User: The target is UbiG, a 3-demethylubiquinone-9 3-O-methyltransferase from an uncultured Caudovirales phage.

Target sequence: MSQESNWSAVRKAIGDKGLELGPHMGYQIQDSPRHALFTLSRYKFASRLLPQNKKVSVLDLGCSEGYGSLMLAEIGHSVVGIDTDLDAIAHAQRTINKPNIRFTGGPIDHPPFNAVVSLDVIEHISAEDTGAFMDGILLNLTDDGICIIGTPNDTANQYSSETSKIGHINMFTAERLSKLMGEYFTNVFMFGMNDEVVHTGFYPMCHYLVALGCGPRK

Starting minibinder: PYKLEGREFKSKEELLKMLRQVAKNHYAYEQGVELSDVEDEDVSDEEVQKIYEIHKKEQGWED

Co-folded model of the target and the binder:
């Protein structure tokens, strides 16, 4: 059996199980493959903050085309992805078929989740609506649930692409994000990311911020 | 005296020197180049000033 024959067997086993990329991720990979990697790496980190020894229910708040939801669900978590972009939701529903993942444009008709993950959303919420956004997260969390919020650092925003800056109406520093999370959770843990690397060093250097909130203040 | 994220800077000049390194790091990230290849001149004083202004209100610094 030749190497070509072995690869033909692999290709046959894969068949048509591949995933057709949606326009947002497809554009991102074509325009800036580094940023596609960074986006996925943020979900990889978020998934590692979830319980690793049991299956939990997770809300992916702002799931877009659902690729982050796939990463959150990989070890068996039950994931509901929600987004206001109905075209992205329709694409996710059509192309992602996993028994432990579901997508909706709303409303959320589901018991409170063990975790809420919301990456690349809060910077698009006006400052006056931030409180309502956080209240909504708490309504969707169990009493012992956790929240993971990720967002670009305000110190980096001027270097973002022009398309990204259009929607960046509410930028956070590490201090501002930590204080906000502390209003809603008894314990807040801050992380920074440069490229795909996570650290807890000098936050003004971070391109991306991640906040983990534990102990909802219900 | 200027405090930022647990560090203390004895002068505005010392603080702005650190903030220029912050700006260079973000520039390198967005350009996809190594930080060691970024010169001070690759970021402008206006870009550094924007980072200063972001923290000024939070920290209560005086000009």
């Amino acid at each position: 059996m030749s190497q070509e024959s072995n690869w033909s067997a692999v290709r046959k086993a894969i068949g048509d199980k591949g995933l057709e990329l949606g326009p947002h991720m497809g554009y991102q990979i074509q325009d800036s493959p580094r940023h596609a990697l960074f986006t996925l790496s943020r979900y990889k980190f978020a998934s590692r903050l979830l319980p690793q020894n049991k299956k939990v229910s997770v809300l992916d708040l702002g799931c877009s085309e659902g690729y982050g939801s796939l990463m959150l669900a990989e070890i068996g978590h039950s994931v509901v992805g929600i987004d206001t972009d109905l075209d992205a939701i329709a694409h996710a529903q059509r192309t992602i078929n996993k028994p432990n993942i579901r997508f909706t444009g709303g409303p959320i008709d589901h018991p409170p989740f063990n975790a809420v993950v919301s990456l690349d959303v809060i910077e698009h919420i006006s400052a006056e609506d931030t409180g309502a956004f956080m209240d909504g997260i708490l309504l969707n969390l169990t009493d012992d649930g956790i929240c993971i919020i990720g967002t670009p650092n305000d110190t980096a925003n001027q270097y973002s692409s022009e398309t990204s800056k259009i929607g960046h109406i509410n930028m956070f520093t590490a201090e501002r994000l930590s204080k906000l999370m502390g209003e809603y959770f008894t314990n807040v843990f801050m992380f920074g990311m440069n490229d795909e690397v996570v650290h807890t060093g000098f936050y003004p250097m971070c391109h991306y911020l991640v906040a983990l909130g534990c102990g909802p203040r219900k | 005296p200027y405090k930022l994220e647990g560090r203390e800077f004895k002068s505005k000049e010392e603080l702005l020197k650190m903030l220029r390194q912050v700006a260079k790091n973000h520039y390198a990230y967005e350009q996809g180049v190594e930080l060691s290849d970024v010169e001070d001149e690759d970021v402008s004083d206006e870009e550094v000033q924007k980072i200063y202004e972001i923290h000024k209100k939070e920290q209560g610094w005086e000009d």

Expert: Every structure and outcome here is a computed prediction, and none has been measured experimentally.

User: What does E58A do in the binder's second helix?

Expert: It is predicted to be deleterious. Glu58 hydrogen-bonds to the target's Thr173 and rests against it, while alanine only grazes the target's Glu175. Losing that bond probably outweighs any relief from having one less acid near Glu175. The starting design remains the parent.

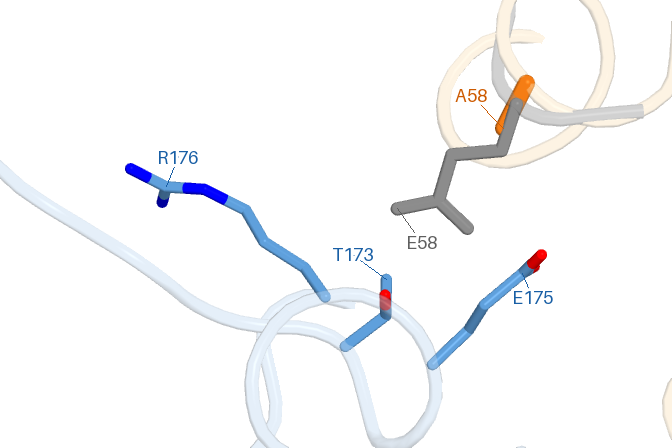
E58A beside target Thr173, Glu175 and Arg176, with the old side chain gray, the new one orange and the target's residues blue. Dashes in these pictures mark polar contacts in a single prediction; the text counts only contacts that most of the models share.

User: And E30D, in the first helix?

Expert: Predicted binding is unchanged. The shorter acid keeps the backbone hydrogen bond to the target's Arg34 and still touches its Tyr159, although binder Ala23 slips off that ring. The parent keeps Glu30.

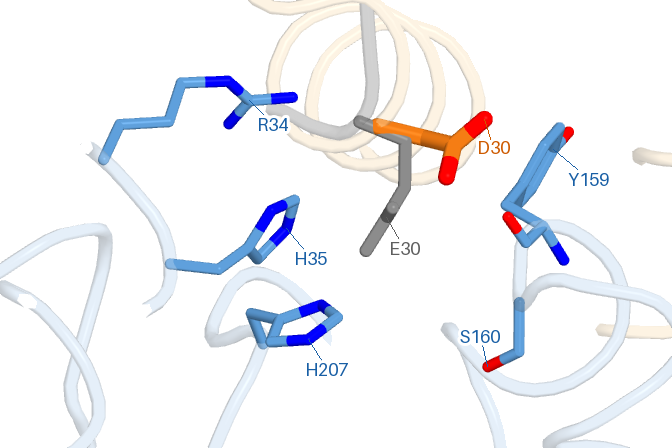
E30D with target Arg34, His35, Tyr159, Ser160 and His207.

User: How does H26I/K50S/I54K fare, across both helices?

Expert: It gives a large predicted loss, with no reliable placement of the binder. In the parent, His26 lies among the target's Thr155, Ala156, Tyr159 and Met205, hydrogen-bonding to Thr155 and the Pro204 backbone. Lys50 meets target Gln158, and Ile54 meets target Asp154. Isoleucine cannot make histidine's side-chain bonds, a plausible cause, but the substitutions cannot be separated.

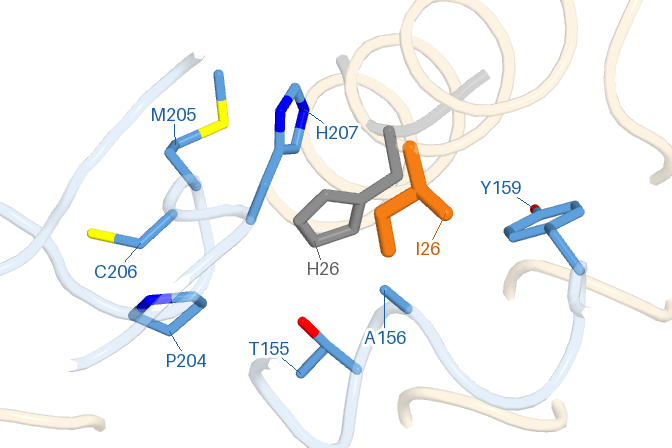
H26I amid target Thr155, Ala156, Tyr159, Pro204 and Met205.

User: What about R7Y, on the second strand?

Expert: This is predicted to be neutral and is not kept. Tyrosine leans on the target's Phe202 as arginine does, so the positive charge seems dispensable. The bond from binder Glu30 to target Arg34 disappears at no evident cost.

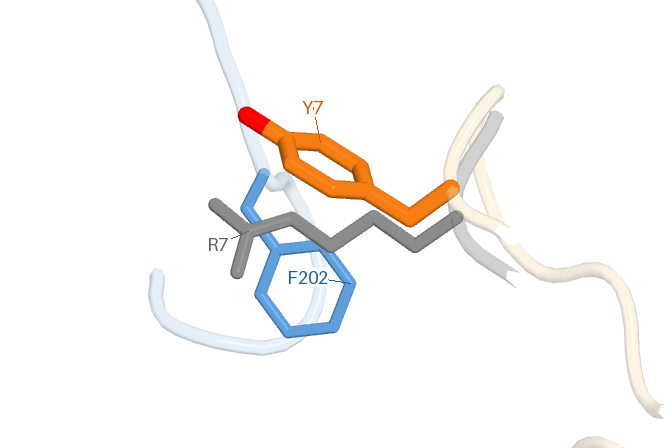
R7Y next to target Phe202.

User: What happens with E5D/Q21E/H55Y?

Expert: Predicted binding is improved, and this mutant becomes the parent. In the binder's loop, Asp5 stays against the target's Phe202, Tyr203 and Pro204, adds a hydrogen bond to the Tyr203 backbone and escapes Glu5's closeness to the like-charged target Glu175. Tyr55 extends histidine's contact with Pro204 to the target's Thr155 and Thr173. Glu21, like the glutamine, only brushes target Met205. Asp5 and Tyr55 both offer explanations, but neither can take the credit alone.

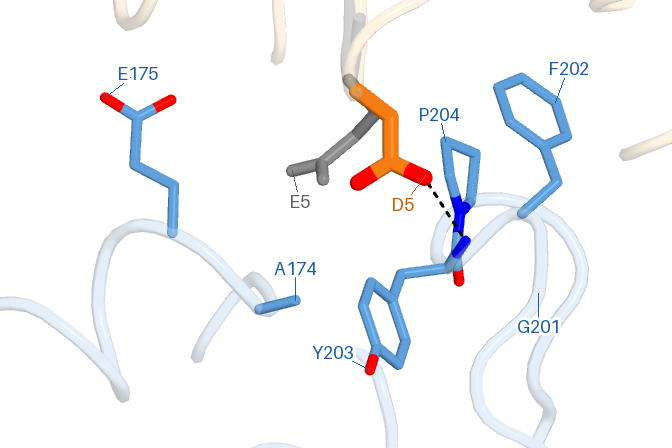
E5D near target Glu175, Phe202, Tyr203 and Pro204.

User: And Y55S/E58R/Q59F, all in the second helix?

Expert: This is computed to be strongly unfavorable, and the model cannot settle on a bound arrangement. Serine lacks the ring that Tyr55 sets against the target's Thr155, Thr173 and Pro204. The mutant also replaces Glu58 and Gln59, which hydrogen-bond to target Thr173 and Glu175 respectively. Any of these changes could contribute.

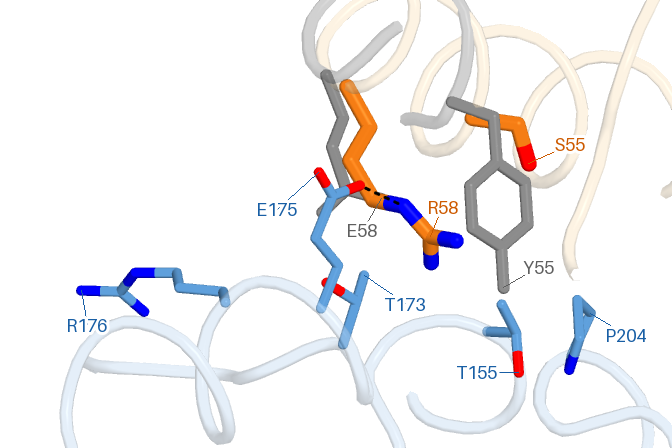
E58R and Y55S with target Thr155, Thr173, Glu175, Arg176 and Pro204.

User: How about R7F/Y27R/E47L?

Expert: It is predicted to destabilize the complex greatly, leaving the binder's position uncertain. The parent's Tyr27 and Glu47 both touch the target's Tyr159, and Glu47 hydrogen-bonds to it and, through backbone, to Gln158. Leucine has no polar side chain to offer, and arginine replaces an aromatic neighbor with a charge. Since position 7 tolerates tyrosine beside target Phe202, those two are likelier culprits than Phe7.

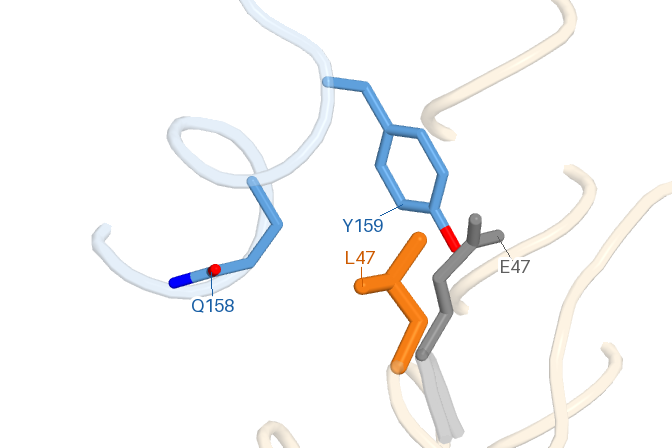
E47L beside target Gln158 and Tyr159.

User: What comes of R7V/V22W/H26Y?

Expert: A large predicted loss. Val7 still touches the target's Phe202, and Trp22 adds that ring to valine's contacts with Pro204 and Met205. Tyr26 keeps the bond to target Thr155 but trades the Pro204 backbone for that of Met205. Meanwhile binder Asp5 loses its hold on Tyr203, and binder Met18 leaves Phe202. The bulkier rings may push this target loop out of register, despite new bonds elsewhere.

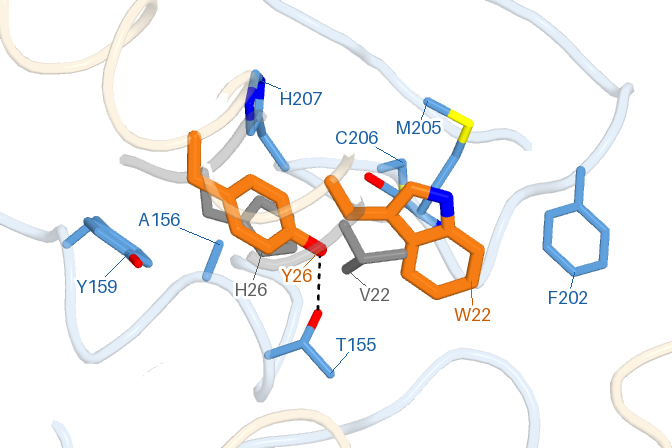
H26Y and V22W among target Thr155, Ala156, Tyr159, Phe202, Met205 and His207.

User: What does D5V do?

Expert: Predicted binding is reduced. Valine still meets the target's Phe202 and Pro204, but loses Tyr203 and the hydrogen bond to its backbone. This suggests that a short polar side chain suits the spot better than a hydrophobic one of similar size.

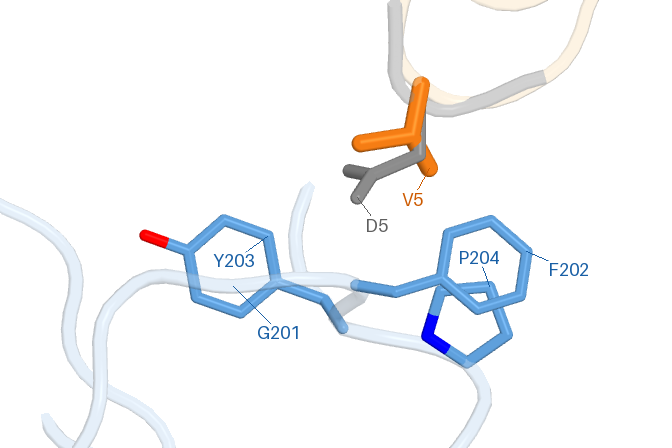
D5V with target Gly201, Phe202, Tyr203 and Pro204.

User: And the charge reversal K50E?

Expert: It is computed to be neutral, so Lys50 stays. Either side chain lies along the target's uncharged Gln158, which appears indifferent to the sign of the charge.

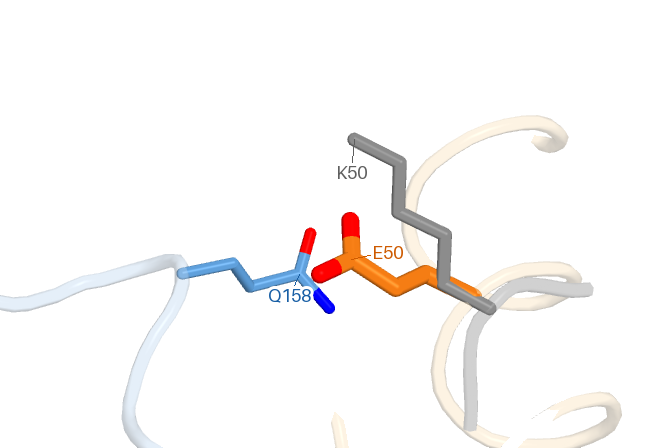
K50E next to target Gln158.

User: How does Y55L/E58H/Q59R turn out?

Expert: It is predicted to be deleterious. Arg59 turns a hydrogen bond with the target's Glu175 into a salt bridge, but His58 gives up the Thr173 bond and only skims the surface. Leu55 keeps target Thr155 and Pro204 without reaching Thr173. The salt bridge apparently cannot make up for the other changes.

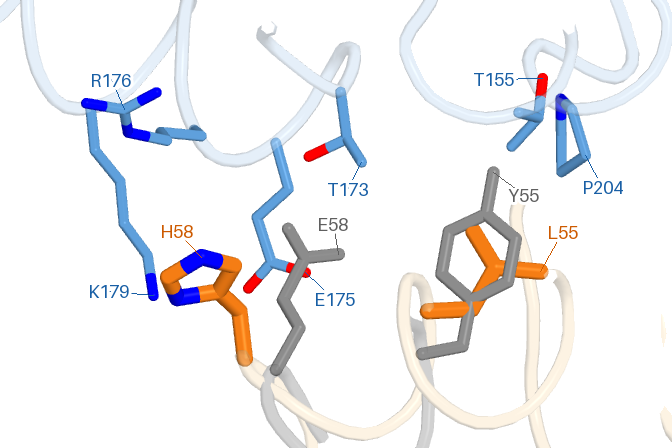
E58H and Y55L near target Thr155, Thr173, Glu175, Arg176, Lys179 and Pro204.

User: What about Y29Q, in the first helix?

Expert: It is predicted to stabilize the complex, and becomes the new parent. Tyrosine touches the target's His35, Phe38, Asp195 and His207 and hydrogen-bonds to Arg42. Glutamine keeps His207 and the backbone bond to Arg34, but otherwise turns to Asn194 and bonds to the Asp195 backbone. Nearby, binder Asn25 switches its bond from His207 to Asn194, and binder Glu30 picks up His207. The slimmer amide seems to allow a better-fitting polar network.

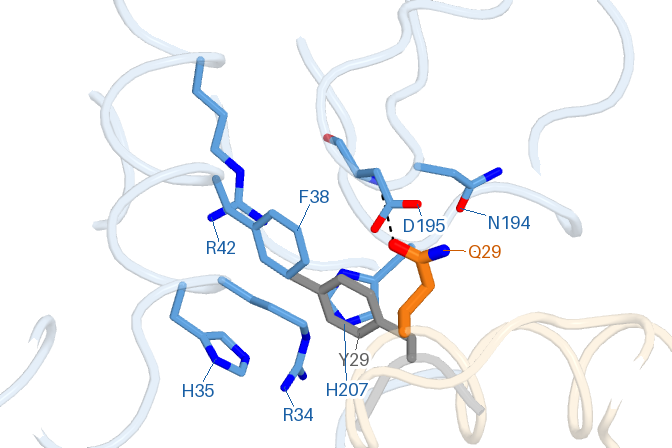
Y29Q with target Arg34, His35, Phe38, Arg42, Asn194, Asp195 and His207.

User: And M18I/I54L/Y55W?

Expert: Predicted binding is sharply reduced. Ile18 retains the target's Phe202, while Leu54 and Trp55 keep their predecessors' partners and both add target Thr173. Binder Glu58, however, loses its bond to Thr173 and its contact with Glu175. The newcomers may crowd it out, though the cause is not isolated.

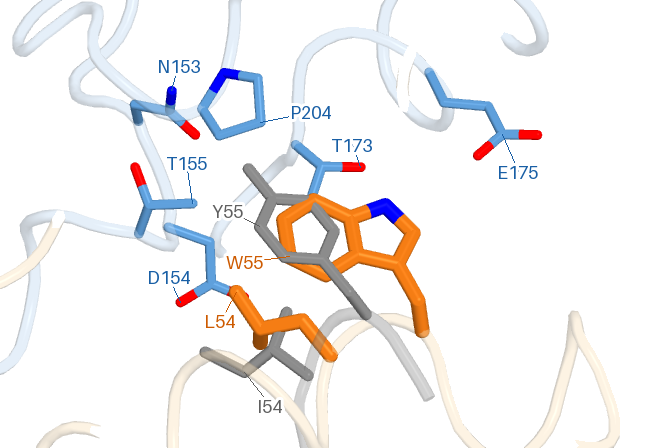
Y55W and I54L beside target Asp154, Thr155, Thr173, Glu175 and Pro204.

User: What does I54A do?

Expert: It is computed to be unfavorable. Isoleucine sits against the target's Asp154 and Thr155, which alanine can hardly reach. Hydrophobic bulk seems useful here, even beside polar residues.

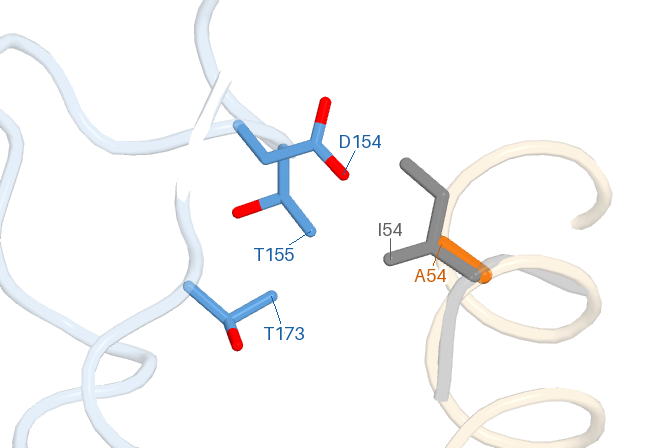
I54A with target Asp154, Thr155 and Thr173.

User: How does Q29Y/Y55F/Q59A fare?

Expert: It gives a predicted loss. Tyr29 returns to the target's Phe38 and Arg42, and the bonds from binder Asn25 to Asn194 and binder Glu30 to His207 vanish. Phe55 keeps target Thr155 and Pro204 and adds Thr173, while Ala59 drops the bond to Glu175. Undoing Y29Q probably contributes, with the other shares unknown.

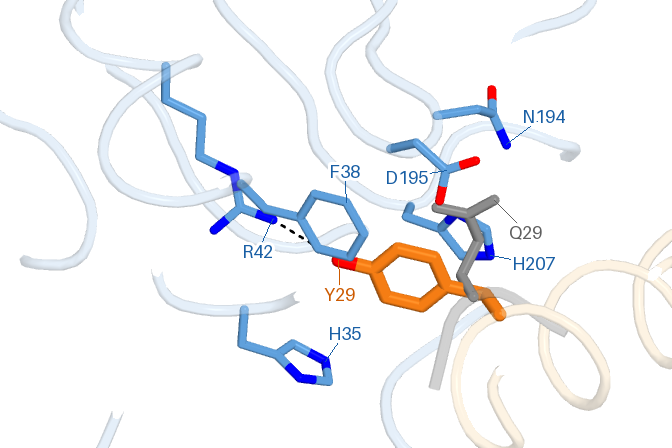
Q29Y among target His35, Phe38, Arg42, Asn194, Asp195 and His207.

User: And E21Q/A23L/E58R?

Expert: This is predicted to be strongly deleterious. Gln21 remains marginal at the target's Met205, and Leu23 touches its Tyr159 as alanine does, though binder Val43 loses that ring. Arg58 abandons the Thr173 bond and lands beside the target's Arg176. The lost bond and charge repulsion are likely causes, but Leu23 may contribute too.

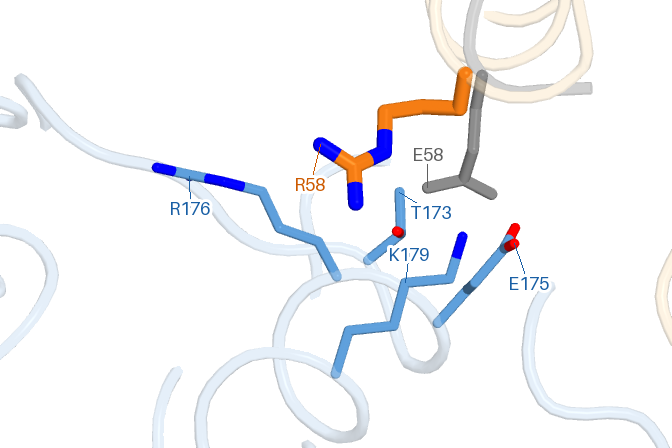
E58R near target Thr173, Glu175, Arg176 and Lys179.

User: Which design is best overall?

Expert: The one carrying E5D/Q21E/Y29Q/H55Y. Its predicted binding is greatly improved over the start, and its interface is modelled with confidence.

Final sequence: PYKLDGREFKSKEELLKMLREVAKNHYAQEQGVELSDVEDEDVSDEEVQKIYEIYKKEQGWED

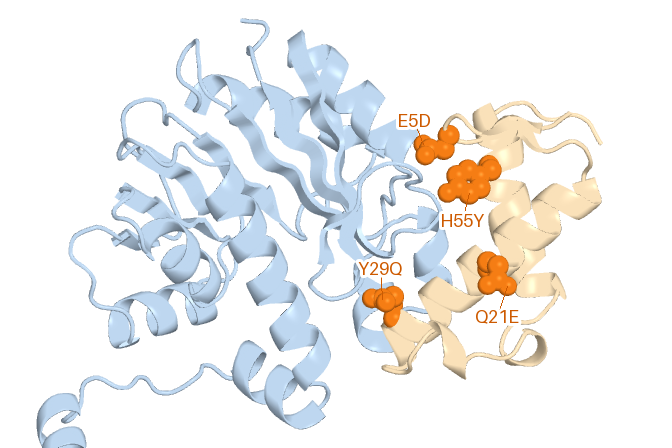
The final complex, with the target pale blue, the binder pale orange and side chains that differ from the start as orange spheres.

User: So what does this target want from a binder?

Expert: The predictions favor covering the target loop from Phe202 to Met205 with the binder's Leu4, Met18, Val22 and Tyr55, while Asp5 bonds to its backbone. Around the target's Thr155, Gln158 and Tyr159, they favor His26, Tyr27 and Glu47, although these and Tyr55 are judged only in combined mutants.

Single substitutions give the clearest predicted preferences: a short hydrogen-bonding side chain at binder position 5, glutamine over tyrosine at 29, isoleucine's bulk at 54, and glutamate at 58 to bond with target Thr173. Position 7 tolerates tyrosine, 30 aspartate and 50 either charge.

The predictions disfavor valine at 5 and alanine at 54 or 58. Less certainly, they warn against arginine at 58, near the target's Arg176, and against larger rings at 22, 26 or 55, where added contacts come with lost hydrogen bonds nearby.